A site built from β-strands and loops poses a chemical problem with several parts. Its backbone amides need hydrogen-bond partners, its greasy side chains favor burial, and its charges must meet either water or a suitable partner. Here the site belonged to a cupin type-2 domain-containing protein from Actinomycetes, and the binder was a 125-residue nanobody.

Target sequence: MVRWEQYGLGATMPFQAMWYSVPPGDESPIDQHPELELSIVVAGTAHVLAGGTEIEVPHGNAFLLDSSEAHVVQNRSADEVLTVFSAYWYPEAAAAAAGALAQQAAGPALTVTAGHD

Starting nanobody: DVQLVESGGGLVQPGGSLRLSCAASGRTFSLYAMGWFRQAPGKEREFVVAIGSGGTLFDAVSLEGRFTISRDNAKNTVYLQINSLRPEDTAVYYCASDSEPSRSVRDPDSIDYYWGQGTLVTVSS

Every structure and outcome below was computed, and none was confirmed by experiment. Residues are numbered sequentially along each chain, not by an antibody scheme.

In the starting model, the nanobody's Leu57 and Asp59 in CDR2, and Val61 in the framework, paired backbone to backbone with target strand residues Ser21, Trp19 and Ala17, respectively. CDR3 met the target loop around Ile30, where the nanobody's Arg106 formed a salt bridge with the target's Asp31. Each mutant was compared with the parent sequence, meaning the best design up to that point.

## Mutant 1: Leu57Ile/Phe58Tyr

Both replacements fell in CDR2, where Leu57 bonded to the target's Ser21 and Phe58 rested against its Met18, Tyr20 and Pro29. As a result of the pair, predicted affinity was lost. The mutant had no reliable modelled position on the target. Branching next to the backbone or a hydroxyl in a greasy patch could each have been responsible.

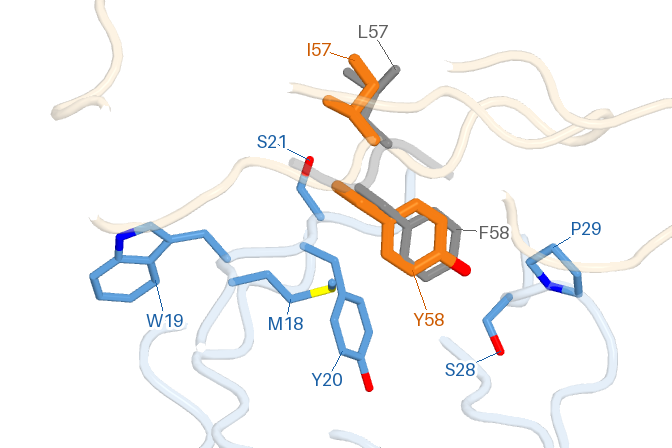
Leu57Ile/Phe58Tyr near target Met18, Tyr20, Ser21 and Pro29, with old side chains in gray, new ones in orange and target residues in blue. Dashes in these pictures mark polar contacts in a single prediction; the discussion ignores those that don't recur across predictions.

## Mutant 2: Asp59Phe/Arg103Ala

Asp59 made the backbone bond to the target's Trp19, while Arg103 in CDR3 only grazed its Pro29 and Ile30. This variant was predicted to lose a great deal of affinity. No trustworthy complex emerged, and the cost of removing either charged side chain could not be separated out.

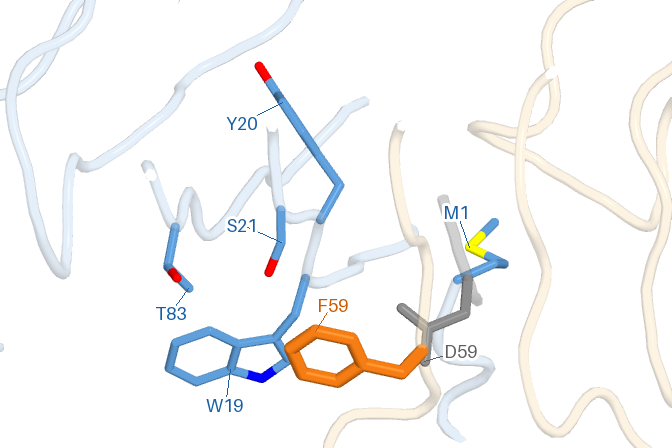
Asp59Phe near target Trp19, Tyr20 and Ser21.

## Mutant 3: Gly52Asn/Phe58Tyr

Gly52 in CDR2 brushed the target's Pro29, which Phe58 also touched along with Met18 and Tyr20. The computed outcome for engagement of the target was a large loss, with no dependable binding geometry. Tyr58 had now appeared in two weaker mutants, casting suspicion on its hydroxyl, though a side chain at position 52 may also have crowded the loop.

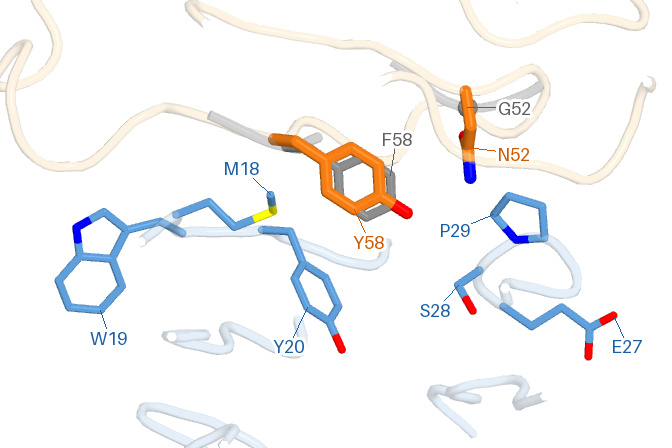
Gly52Asn/Phe58Tyr near target Met18, Tyr20 and Pro29.

## Mutant 4: Asp59Lys

This replacement reversed the charge of the residue paired with the target's Trp19. The parent sequence was predicted to be by far the better binder, and the mutant's placement was uncertain. Lysine can make the same backbone bond, so the contacts did not explain the loss.

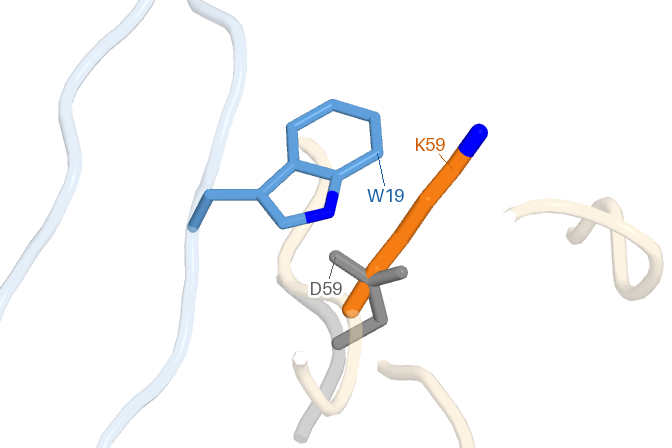
Asp59Lys beside target Trp19.

## Mutant 5: Arg103Lys/Ser104Ala

In CDR3, Arg103 lightly touched the target's Pro29 and Ile30, while Ser104 bonded to the Ile30 backbone and leaned on Asp31. With these replacements, predicted affinity was gained, and the mutant became the parent sequence.

Both positions kept their contacts, and the nanobody's framework Phe47 now reached the target's Met18. A backbone bond needs no serine hydroxyl, so alanine may have done the same job with less polar surface to bury.

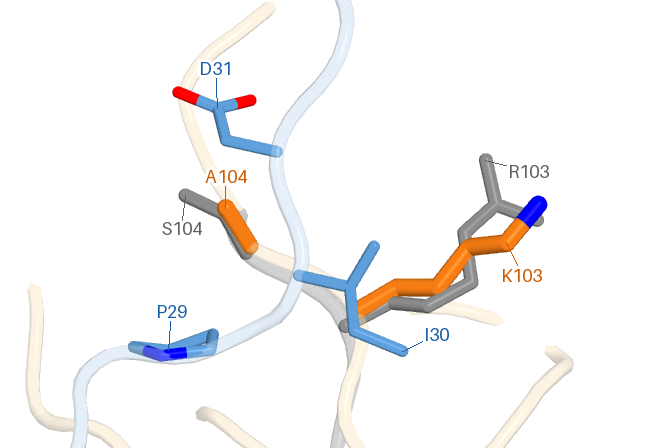
Arg103Lys/Ser104Ala beside target Pro29, Ile30 and Asp31.

## Mutant 6: Gly54Val/Asp59Gly

Gly54 in CDR2 skimmed the target's Pro23 and Asp26, and Asp59 paired with its Trp19. The variant was expected to lose much of its affinity, and it could not be placed with confidence. Valine might have strained the turn, or glycine might have loosened the paired strand.

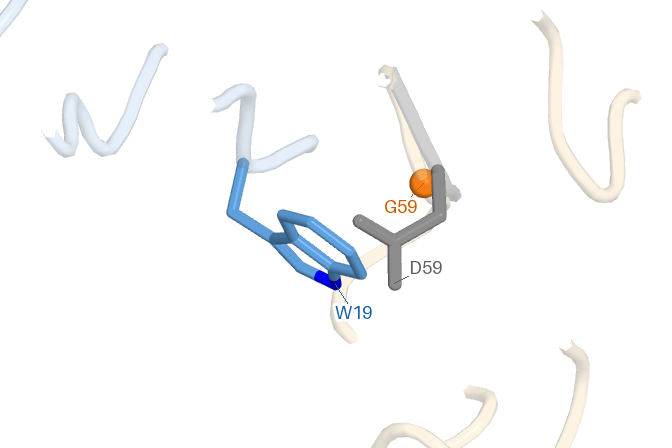
Asp59Gly beside target Trp19.

## Mutant 7: Thr56Ser

Thr56 in CDR2 hydrogen-bonded to the backbone of the target's Glu27 and lay against Ser28 and Pro29. The predicted outcome of removing its methyl group was an improvement, and Ser56 was carried forward.

Serine gave up those contacts and settled against the target's Val22. The smaller residue perhaps let CDR2 sit more comfortably along the strand, outweighing the lost hydrogen bond.

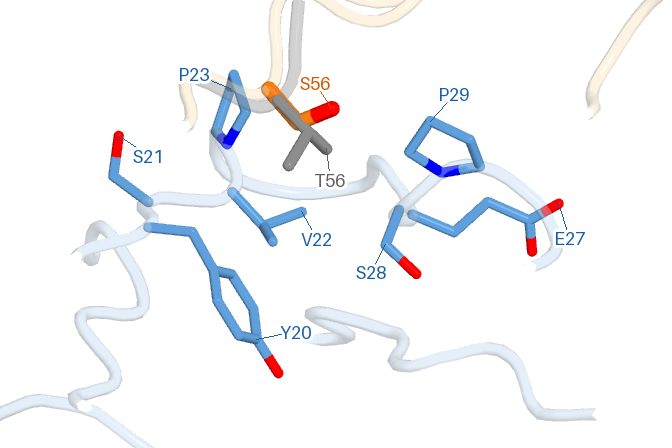
Thr56Ser among target Val22, Glu27, Ser28 and Pro29.

## Mutant 8: Ser56Tyr/Ser102Trp

Ser56 touched the target's Val22, and Ser102 in CDR3 bonded to the backbone of its Ile30. With aromatic rings at both positions, the parent sequence remained much the better predicted binder. No credible complex was found, plausibly because one or both rings held the backbones too far apart.

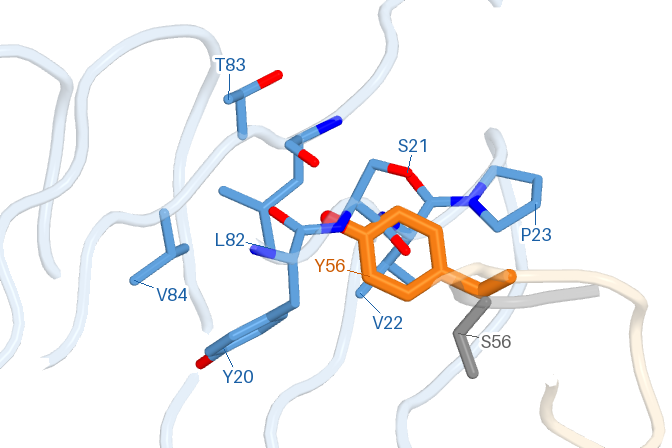
Ser56Tyr near target Tyr20, Val22 and Pro23, with the mutant laid onto the earlier design's pose.

## Mutant 9: Ser56Thr/Pro101Tyr

This pair restored threonine at the position facing the target's Val22 and replaced Pro101, a CDR3 residue with no lasting target contact. Predicted affinity fell sharply, leaving the binding mode unresolved. Earlier designs had docked well with Thr56, so the replacement of proline was the likelier main cause.

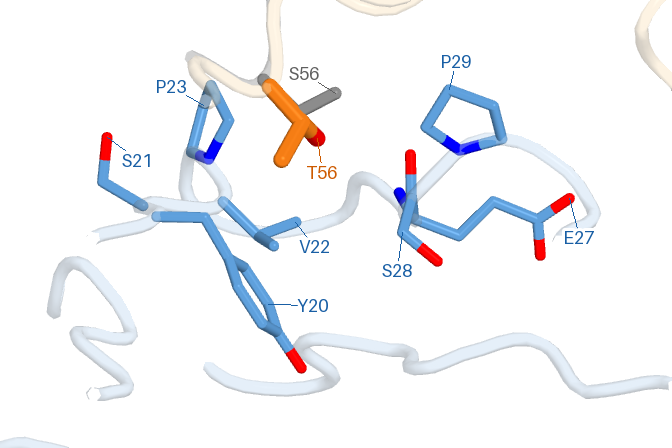
Ser56Thr near target Val22, Glu27 and Pro29, with the mutant laid onto the earlier design's pose.

## Mutant 10: Leu57Pro/Ser110Gly

Leu57 paired with the target's Ser21, whereas Ser110 in CDR3 made no consistent contact. The variant was predicted to lose affinity heavily and found no convincing position. Proline lacks an amide hydrogen and fits strands poorly, so it probably disrupted the pairing, although Gly110 may have contributed.

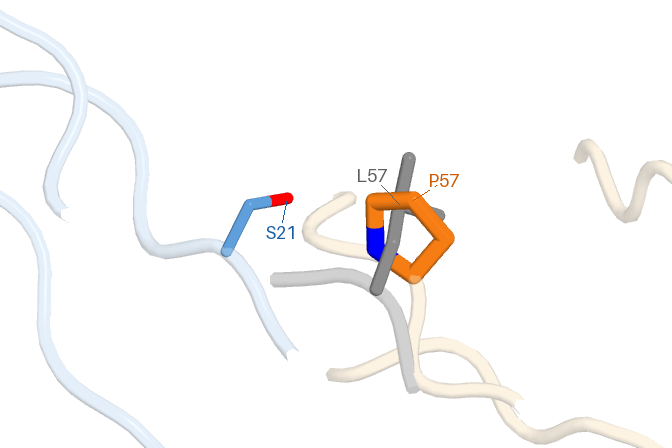
Leu57Pro beside target Ser21, with the mutant laid onto the earlier design's pose.

## Mutant 11: Pro101Arg

Here Pro101, which stood clear of the target, was replaced alone. The modelled outcome was a large loss, with no reliable complex. Together with mutant 9, this suggested that the rigid proline ring shaped CDR3 so that its neighbors could meet the target's Ile30.

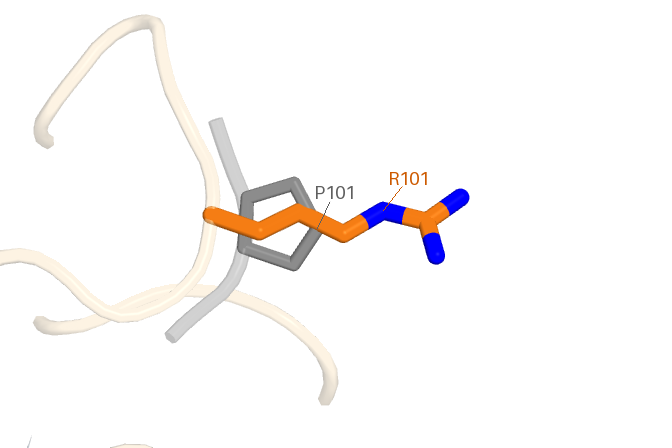
Pro101Arg, with no target residue close enough to be drawn.

## Mutant 12: Phe58Glu

Phe58 covered the target's Met18, Tyr20 and Pro29. Against the glutamate mutant, the parent sequence was expected to bind far better. The mutant had no well-defined placement, probably because it removed a hydrophobic ring and put a charge into a largely nonpolar patch.

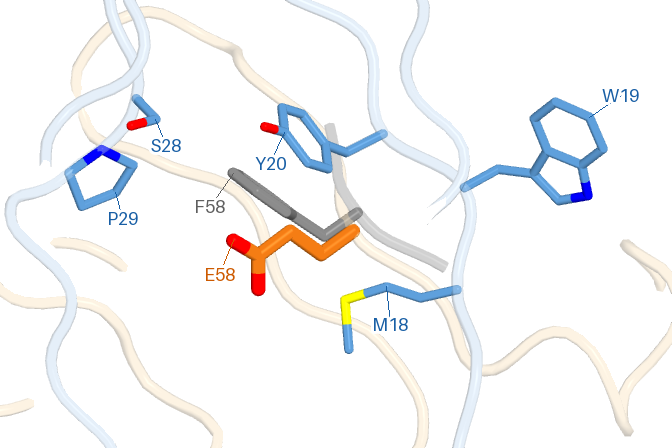
Phe58Glu near target Met18, Tyr20 and Pro29.

## Mutant 13: Asp59Trp

This replacement put a large ring on the residue bonded to the target's Trp19. Predicted affinity was neither appreciably gained nor lost, and Asp59 stayed.

Trp59 kept the backbone bond and lay across the target's Trp19, Tyr20 and Ser21, while the nanobody's Val61 lost its contact with Trp19. The new packing may simply have offset what was lost. Evidently a negative charge was not essential here, but the contacts did not show why tryptophan was tolerated when the phenylalanine, lysine and glycine mutants fared so poorly.

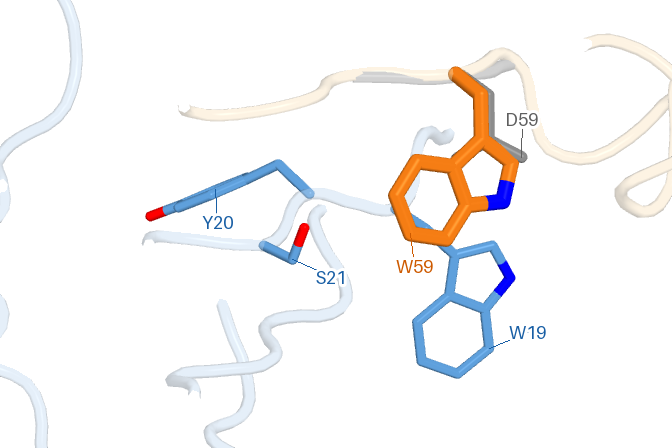
Asp59Trp against target Trp19, Tyr20 and Ser21.

## Mutant 14: Lys103Arg

Lys103 made only glancing contact with the target's Pro29 and Ile30. The variant with arginine restored was predicted to keep about the same affinity, so lysine was retained. Arginine added just a faint touch on the target's Gln32. This indifference suggested that Ser104Ala had supplied the gain in mutant 5.

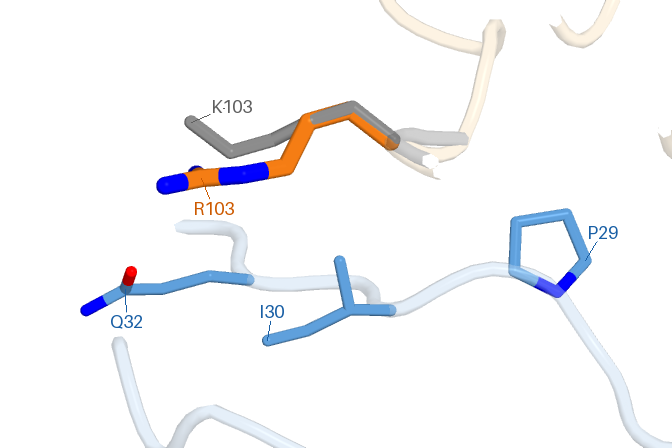
Lys103Arg near target Pro29, Ile30 and Gln32.

## Mutant 15: Asp98Ser/Ser102Asn

In CDR3, Asp98 had no persistent target contact, and Ser102 bonded to the backbone of the target's Ile30. The computed outcome was an improvement, and both replacements were kept.

Asn102 preserved the bond and added contact with the target's Pro29, while Ser98 stayed away from the interface. The extra packing may have helped, but so might removing a negative charge from the loop, and neither replacement was tested alone.

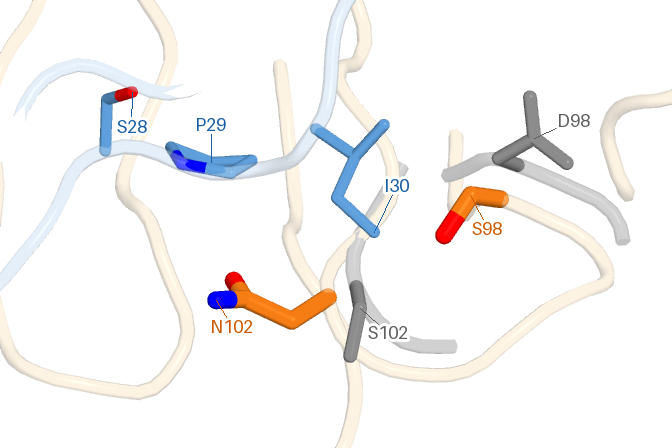
Asp98Ser/Ser102Asn with target Ser28, Pro29 and Ile30.

## What the predictions favor

The best design carried Thr56Ser/Asp98Ser/Ser102Asn/Arg103Lys/Ser104Ala. It had a confidently modelled interface and was predicted to bind far better than the starting nanobody.

Final nanobody: DVQLVESGGGLVQPGGSLRLSCAASGRTFSLYAMGWFRQAPGKEREFVVAIGSGGSLFDAVSLEGRFTISRDNAKNTVYLQINSLRPEDTAVYYCASSSEPNKAVRDPDSIDYYWGQGTLVTVSS

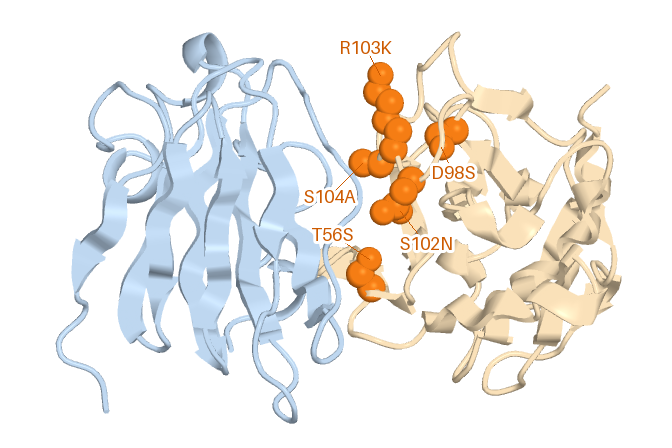
The final complex, with the target in pale blue, the nanobody in pale orange and side chains that differ from the start as orange spheres.

The predictions favor a binder that pairs its backbone with the target in two places: positions 57, 59 and 61 along Ser21, Trp19 and Ala17, and positions 102 and 104 at Ile30. Modest side chains suit the surroundings, with serine at 56, asparagine at 102 and alanine at 104. Position 59 accepts aspartate or tryptophan, and 103 lysine or arginine.

The binder's Phe58 supplies the hydrophobic cover for the target's Met18, Tyr20 and Pro29, and Pro101 appears to support CDR3. The binder's Phe47 and Val61 add nonpolar contact and its Arg106 pairs with the target's Asp31, though these three were never varied.

The clearest things to avoid are a negative charge at 58, lysine at 59 and the loss of Pro101. Tyrosine at 58, proline at 57, bulky rings at 56 or 102 and replacement of Gly52 or Gly54 also look unfavorable, but were seen only in double mutants.